User: A tyrosine, the first of an adjacent pair on a strand, lies within the binding site of this bacterial PqqD family chaperone from lasso peptide biosynthesis.

The target sequence is MTNIGMSTQIERNSEVVEALIDGETVMMDIESGNYYGLDLIATRIWQLIEKPLSVQAICSQLLSEYDVSEEQCHQDVIDFINQMAQVRTVTIA

The starting minibinder is QKDKETLRLYISNSTFRLFEISELDKEEIIEIVYALLKSFFSKENSSEEKIEKFYERAEKLIEKVLQ

Predicted structure:
């Protein structure tokens, strides 16, 4: 996954169990036993990819919900998805 | 509406973290176990292997509460 573009599809790792606590997400990777916390914004992205979704679609939805420039949104989403993929909470198609 | 600073903090450092069970106090572990159990069993179960692994992880969390 050396390069993520706007058409890249993002999918949840099915081995991750997650739950919402006070608007934030707690995750557990069943295979590794590692736990992760997501803040409010990360939680929103996680909710958006309940079904596989492209980077473009994630960004379009966030732009409608948050006061952020298109360029900043694209960069932030790509950076976040890279981080999630590195710890195996999502897969990239 | 959220602003650019909120989204930016989300990406940089505090949006996403790895933690160890040994770093949590008992009340935090109980809340997490309860939330994860509810979530896992409110969804359509996948495989017996996944169910067994989930139970193993949940048992370890519960054991920490009991200590």
């Amino acid at each position: 996954m050396t390069n993520i573009g706007m058409s890249t599809q993002i999918e949840r790792n099915s081995e991750v169990v997650e739950a919402l606590i006070d608007g934030e997400t707690v995750m557990m990777d069943i295979e590794s036993g590692n736990y992760y916390g997501l803040d409010l914004i990360a939680t929103r992205i996680w909710q958006l990819i309940e079904k596989p979704l492209s980077v473009q679609a994630i960004c379009s939805q966030l732009l409608s919900e948050y006061d952020v420039s298109e360029e900043q949104c694209h960069q932030d989403v790509i950076d976040f998805i890279n981080q999630m993929a590195q710890v195996r909470t999502v897969t990239i198609a | 509406q959220k602003d650019k600073e909120t989204l930016r903090l989300y990406i940089s450092n505090s949006t996403f973290r790895l933690f160890e069970i040994s770093e949590l106090d008992k009340e935090e572990i109980i809340e997490i176990v309860y939330a994860l159990l509810k979530s896992f069993f409110s969804k359509e179960n996948s495989s017996e292997e996944k169910i067994e692994k989930f139970y193993e992880r949940a048992e370890k969390l519960i054991e920490k509460v009991l200590q």

How do they fit together?

Model: All structures and outcomes here are inferred from computed predictions, not measured. That tyrosine, the target's Tyr35, touches the binder's Phe19, Ile21, Leu36 and Leu61. A short binder strand runs beside the target's Tyr36 and Gly37, while the binder's helices cover the face around Val17 and Met28. Each mutant is compared with the baseline, the best design so far.

User: What would you expect from L36F in the binder?

Model: Stronger predicted binding. Leu36, in the first helix, touches the target's Val17, Glu18 and Tyr35. Phenylalanine keeps these and reaches Ala19, Val26 and Met28, so its ring probably fills this largely hydrophobic patch better. L36F enters the baseline.

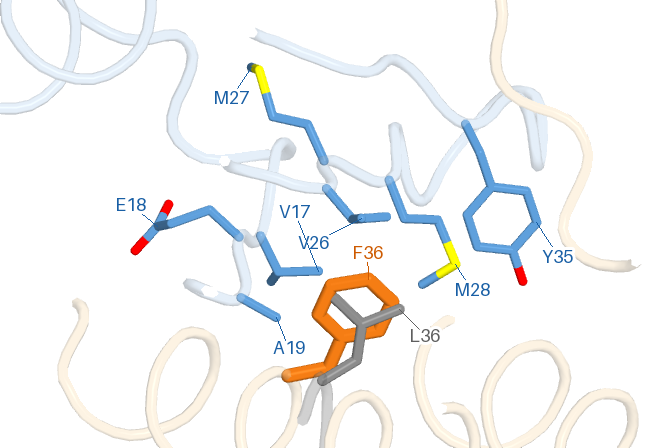
L36F beside target Val17, Val26, Met28 and Tyr35, with the old side chain gray, the new one orange and target residues blue. Here and below, any dashes link polar atoms that lie close in one sampled model; a bond that most other predictions lack is treated as absent in the text.

User: Does F16M damage the interface?

Model: Yes, predicted binding suffers. From the binder's strand, Phe16 lies against the target's Tyr36, Leu38, Phe80, Gln83, Met84 and Val87. Methionine keeps most of these but loses Phe80, and its flexible chain may fill the space less snugly. Phe16 stays.

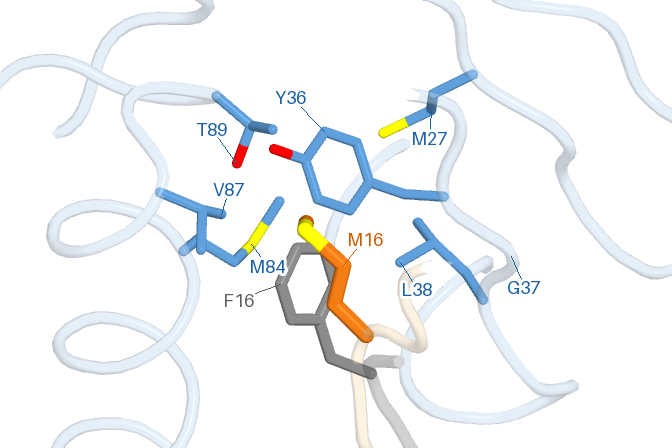
F16M with target Tyr36, Leu38, Met84 and Val87.

User: How does F19I rate?

Model: Neutral, the predictions suggest. Just past the binder's strand, isoleucine preserves the backbone hydrogen bond to the target's Tyr35 and the packing along Tyr35, Tyr36 and Gly37. It loses Val26 at little apparent cost. The baseline keeps Phe19.

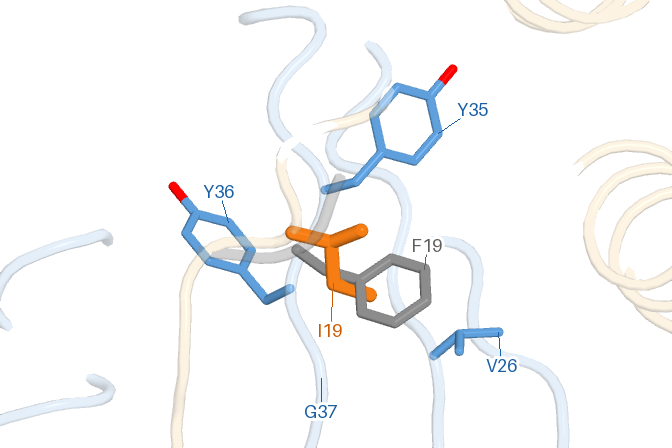
F19I with target Val26, Tyr35, Tyr36 and Gly37.

User: Would one anticipate weaker binding from D3Q, R17K and L61R together?

Model: Yes, far weaker binding is predicted. In the baseline, Asp3 grazes the target's Tyr66, Arg17 makes a backbone hydrogen bond with Gly37, and Leu61 rests on Tyr35. The mutant has no reliable pose to compare. Swapping a hydrophobic contact for a charge at position 61 could be costly, but the mutations cannot be separated. None is kept.

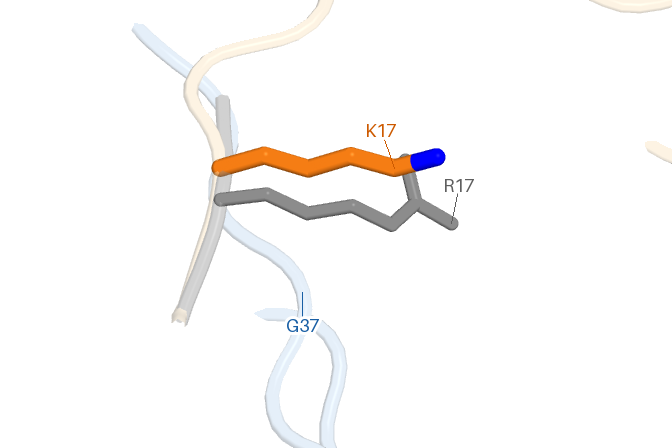
R17K with target Gly37.

User: What should I expect from E28R?

Model: Weaker modelled binding. Glu28, in the binder's first helix, has no lasting target contact, and arginine only brushes the target's Ile21 and Val26. Meanwhile, binder Phe19 loses Val26, and binder Ile32 loses the target's Ala19 and Ile21. The long, charged chain may disturb this hydrophobic packing. Glu28 remains.

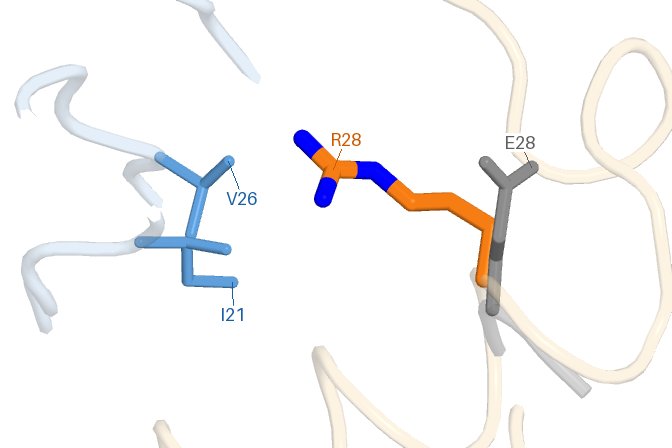
E28R with target Ile21 and Val26, the old binder laid onto the new pose.

User: Do I11Y, S14F and L18K together harm the interface?

Model: No, they are predicted to help. The binder's Ser14 has no stable contact, whereas Phe14 reaches from its loop to the target's helical residues Ile41, Ala42, Ile45, Asp76, Val77 and Phe80. Lys18 retains leucine's packing on the target's Asn34 and Tyr36 and adds a hydrogen bond to Asn34. Tyr11 gives up isoleucine's contacts with Ile41 and Asp76. Filling a mostly hydrophobic pocket with Phe14 is a plausible explanation, though its share is not isolated. All three join the baseline.

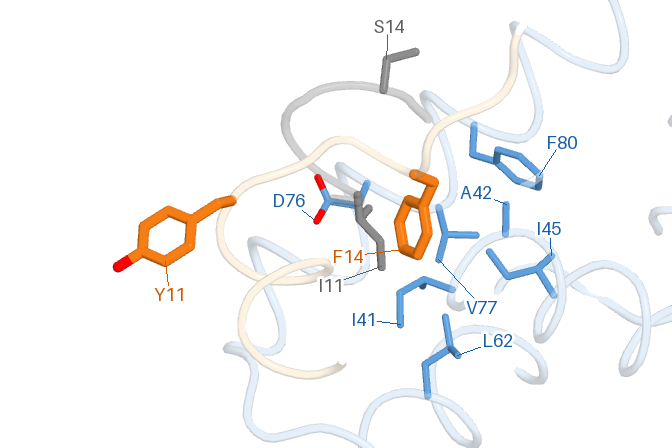
S14F and I11Y with target Ile41, Ile45, Asp76 and Phe80, the old binder laid onto the new pose.

User: Rate the combination of R8M, L9F and R57G.

Model: Very harmful, by prediction. Met8 gains backbone hydrogen bonds to the target's Glu65 and Asp67, where Arg8 has no firm contact. Position 9 trades a glancing touch on Ile41 for one on Tyr66. In the second helix, Arg57 lies against the target's Met28 and Gly33 and hydrogen-bonds to the backbone of Ile30 and Glu31; glycine replaces all that with a backbone bond to Tyr35. This loss, plus glycine's tendency to weaken helices, may outweigh the gains, though blame is uncertain. All are dropped.

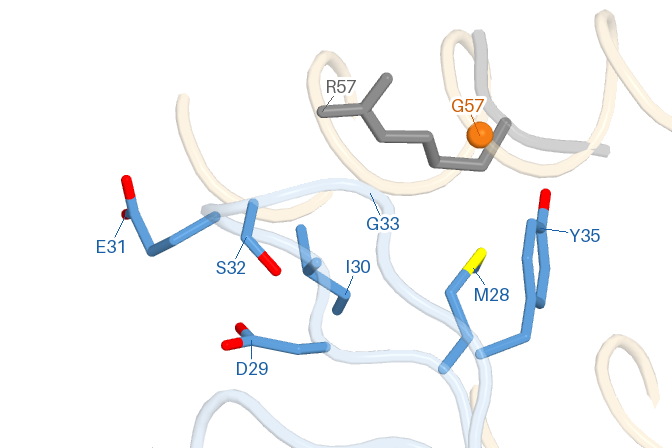
R57G with target Met28, Ile30, Glu31, Gly33 and Tyr35.

User: Should I21F bind less well than the baseline?

Model: Yes, weaker binding is expected. Either side chain at this binder loop position rests on the target's Tyr35, so the ring finds no new partner. Binder Lys18 also loses its packing on Asn34 and Tyr36, hinting that the extra bulk shifts the neighboring strand. The binder keeps Ile21.

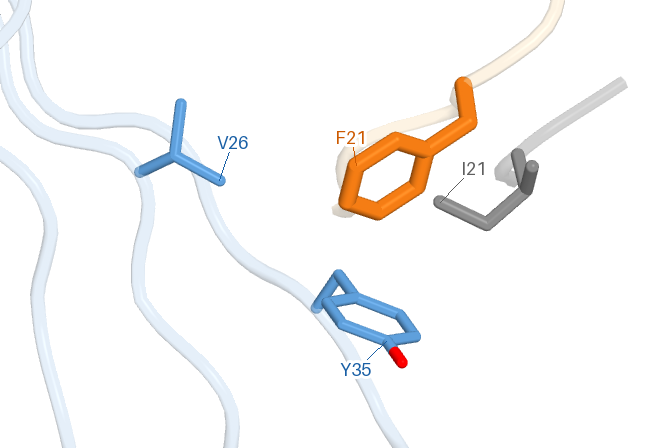
I21F with target Val26 and Tyr35.

User: What would F19M do?

Model: Expect roughly unchanged binding. Methionine reproduces phenylalanine's contacts with the target's Val26, Tyr35, Tyr36 and Gly37, including the backbone bond to Tyr35. An aromatic ring seems unnecessary here. The baseline is unchanged.

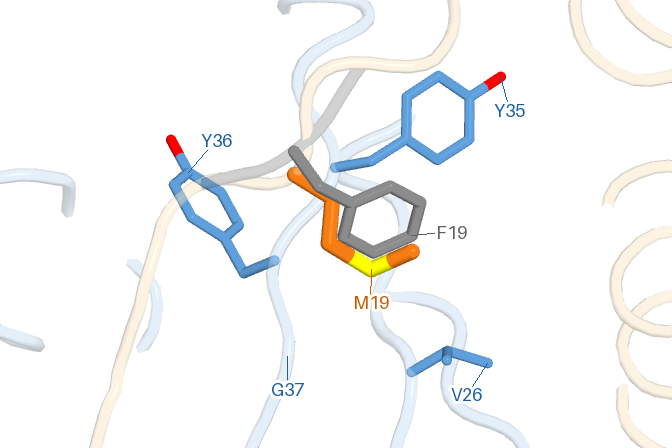
F19M with target Val26, Tyr35, Tyr36 and Gly37.

User: Is F36W bad for the interface?

Model: Yes, modelled binding weakens. Tryptophan touches the same target residues as phenylalanine and even adds a hydrogen bond to the Val26 backbone, so the contacts do not explain the decline. Perhaps a patch that favors phenylalanine over leucine is too tight for a double ring. Phe36 stays.

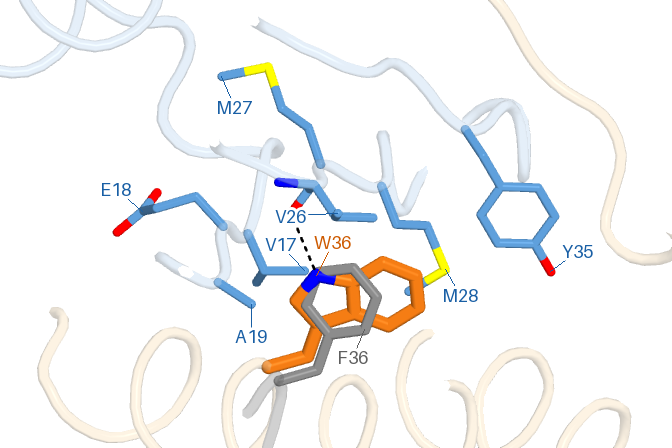
F36W with target Val17, Ala19, Val26, Met28 and Tyr35.

User: How does F19I rate on the present baseline?

Model: Beneficial this time, in the predictions. Isoleucine matches phenylalanine's contacts, now including the target's Val26, while binder Arg8 gains packing on Glu65 and Tyr66 and a hydrogen bond to the Leu63 backbone. The baseline has acquired I11Y, S14F and L18K since the earlier neutral result, so the benefit seems to depend on context. F19I is carried forward.

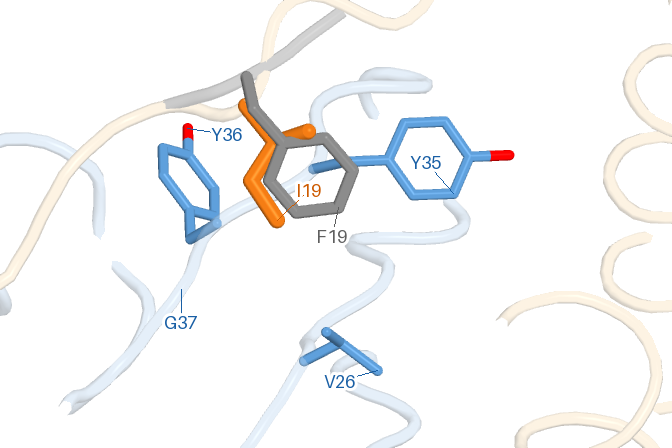
F19I with target Val26, Tyr35, Tyr36 and Gly37.

User: Would one anticipate a loss of binding with F16I?

Model: No, better binding is predicted. Isoleucine gives up the target's Val87 and Thr89 but holds Tyr36, Leu38, Gln83, Met84 and, unlike methionine earlier, Phe80. Binder Thr15 switches its hydrogen bond from Asp39 to Gln83. A compact, branched side chain suits strands and may seat this one better. The baseline takes F16I.

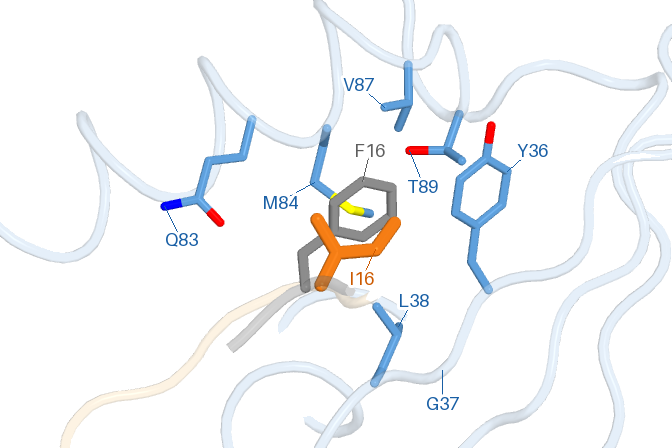
F16I with target Tyr36, Leu38, Gln83, Met84 and Val87.

User: What would you expect from F14R, F36Y and K53V combined?

Model: Much weaker predicted binding, with a shifted pose. Arg14 abandons phenylalanine's pocket and merely grazes the target's Asp39. The binder's Tyr36 touches only Met28 and Ile30, losing most of the ring's former patch. Val53 lacks lysine's salt bridge to the target's Glu31. Charge and a hydroxyl probably suit those hydrophobic sites poorly, but no single mutation can be blamed. The baseline stands.

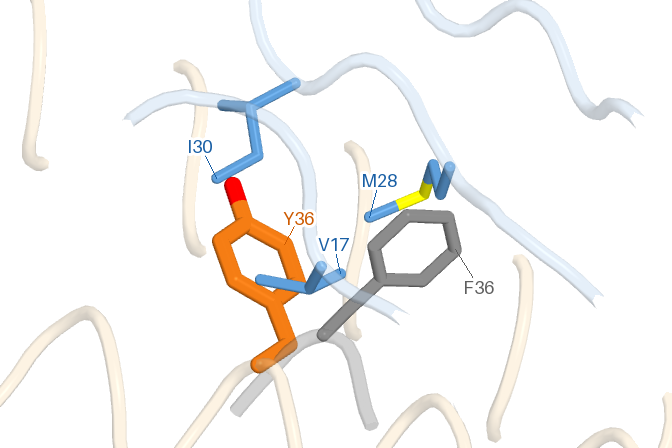
F36Y with target Val17, Met28 and Ile30, the old binder laid onto the new pose.

User: Does E31L damage the interface?

Model: No, predicted binding holds. The binder's Glu31, in the first helix, touches the target's Ile21 and sits near the like-charged Asp22. Leucine keeps the packing and removes that charge, yet brings no clear gain, suggesting that any repulsion is mild. It is not adopted.

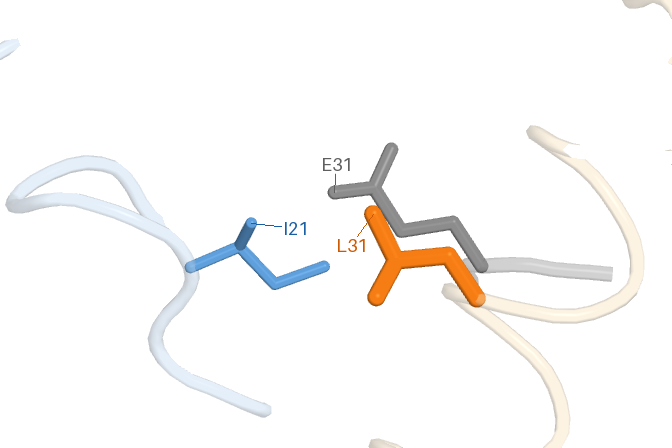
E31L with target Ile21.

User: And how would you rate E31R?

Model: Neutral in the model. Arginine forms a salt bridge with the target's Asp22 but loses the packing on Ile21. With negative, uncharged and positive side chains faring alike, this position seems to contribute little, perhaps because water screens the charges. The binder retains Glu31.

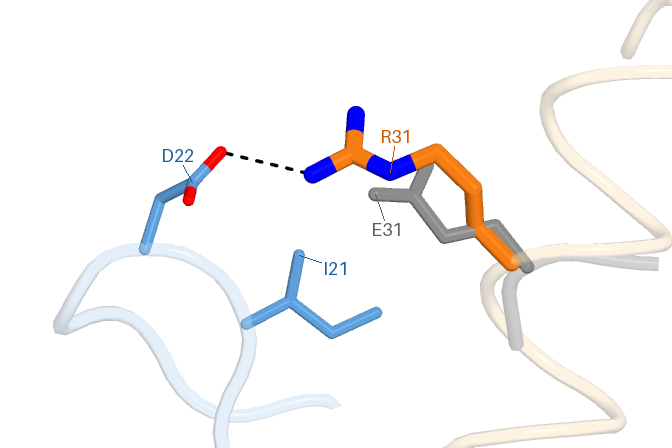
E31R with target Ile21 and Asp22.

User: Should a mutant with I16V, K18R and F36I bind less well?

Model: Yes, the predictions point to weaker binding. Val16 keeps isoleucine's partners, and Arg18 still lies against the target's Asn34 and Tyr36, with a hydrogen bond to Asn34. Ile36 holds Val17, Glu18 and Met28 but loses Ala19, Val26, Met27 and Tyr35. An underfilled patch would fit the earlier preference for phenylalanine over leucine, although the other mutations may contribute. None carries forward.

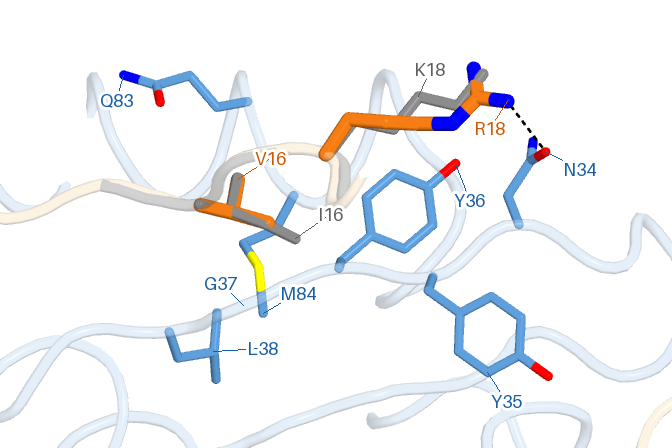
I16V and K18R with target Asn34, Tyr36, Leu38, Gln83 and Met84.

User: What do you expect of R17D?

Model: Little change in predicted binding, despite the reversed charge. This strand residue meets the target's Gly37 through a backbone hydrogen bond, which aspartate also makes. That tolerance makes R17K a less likely cause of the earlier lost pose, without clearing it. Arg17 stays.

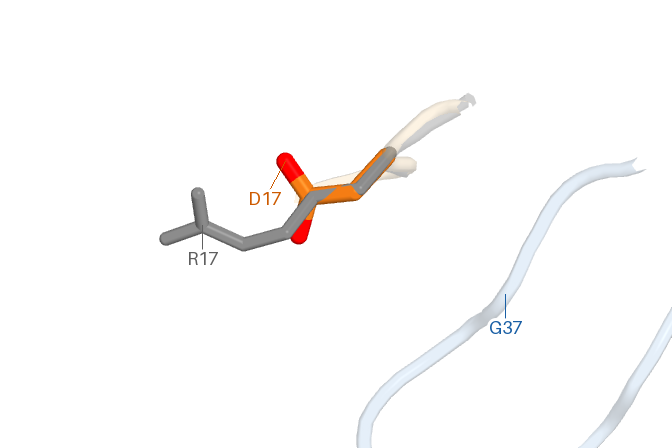
R17D with target Gly37.

User: Does K50T hurt the interface?

Model: Yes, computed binding declines. From the second helix, Lys50 hydrogen-bonds to the backbone of the target's Ser14 and leans on Ile30. Threonine keeps Ile30 but loses the bond, presumably because it is too short. Farther away, binder Ile16 also loses Phe80. Lys50 is retained.

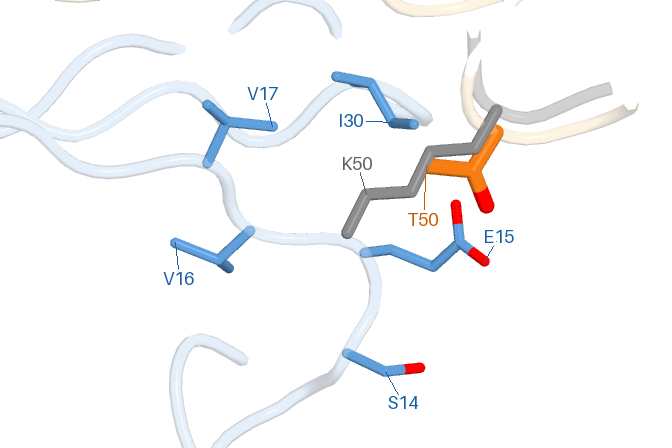
K50T with target Ser14, Val17 and Ile30.

User: Rate L9N for me.

Model: Neutral, as predicted. Asparagine preserves this loop residue's backbone hydrogen bonds with the target's Glu65 and Asp67, as well as its contact with Tyr66. The main chain appears to matter more than a hydrophobic side chain here. Leu9 remains.

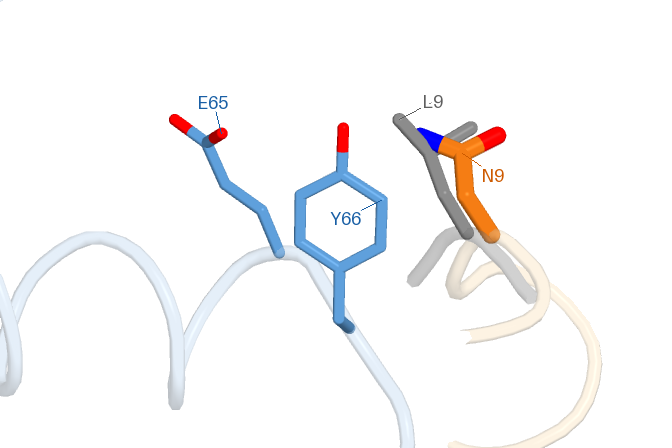
L9N with target Glu65 and Tyr66.

User: Which design is best overall?

Model: The one carrying I11Y, S14F, F16I, L18K, F19I and L36F. Its predicted binding is far better than the starting design's, and its interface is confidently modelled. Here the binder's Tyr11 does engage the target, touching Ile41, Tyr66 and Val68 and hydrogen-bonding to Asp76.

Its sequence is QKDKETLRLYYSNFTIRKIEISELDKEEIIEIVYAFLKSFFSKENSSEEKIEKFYERAEKLIEKVLQ

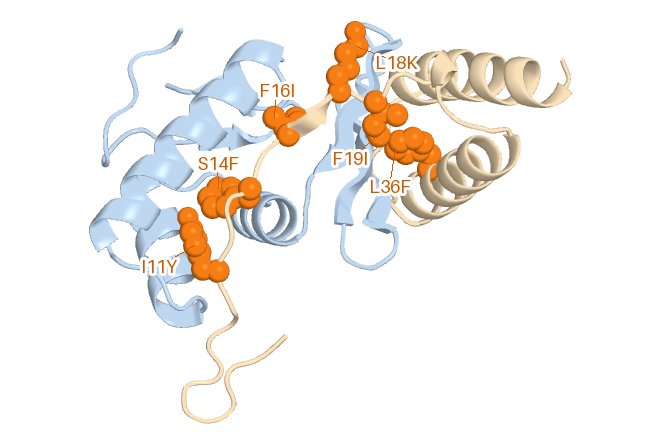
The final complex, with the target pale blue, the binder pale orange and side chains that differ from the start as orange spheres.

User: So what does this target want from a binder?

Model: The predictions favor well-fitted hydrophobic side chains around a backbone-paired strand. Binder position 36 does best with phenylalanine, over the target's Val17, Val26, Met28 and Tyr35. Position 16 favors isoleucine against Leu38 and Phe80. Phenylalanine at 14 fills the pocket by Ile41, Ile45 and Val77, though its support comes only from combined mutations. Position 19 accepts several hydrophobic residues, with isoleucine ahead in the later context.

Binder positions 17 and 19 pair with the target's backbone at Gly37 and Tyr35. Long, positively charged side chains appear useful for reaching the target's loops: Lys50 to Ser14 and, less certainly, Lys53 and Arg57 to the region of Ile30 and Glu31. Binder positions 9, 17 and 31 tolerate quite different chemistry.

The predictions discourage tryptophan or smaller aliphatic residues at binder position 36, methionine at 16, phenylalanine at 21, arginine at 28 and threonine at 50. An added hydrogen bond or salt bridge does not by itself ensure better predicted binding; fit within the hydrophobic patches seems to matter more.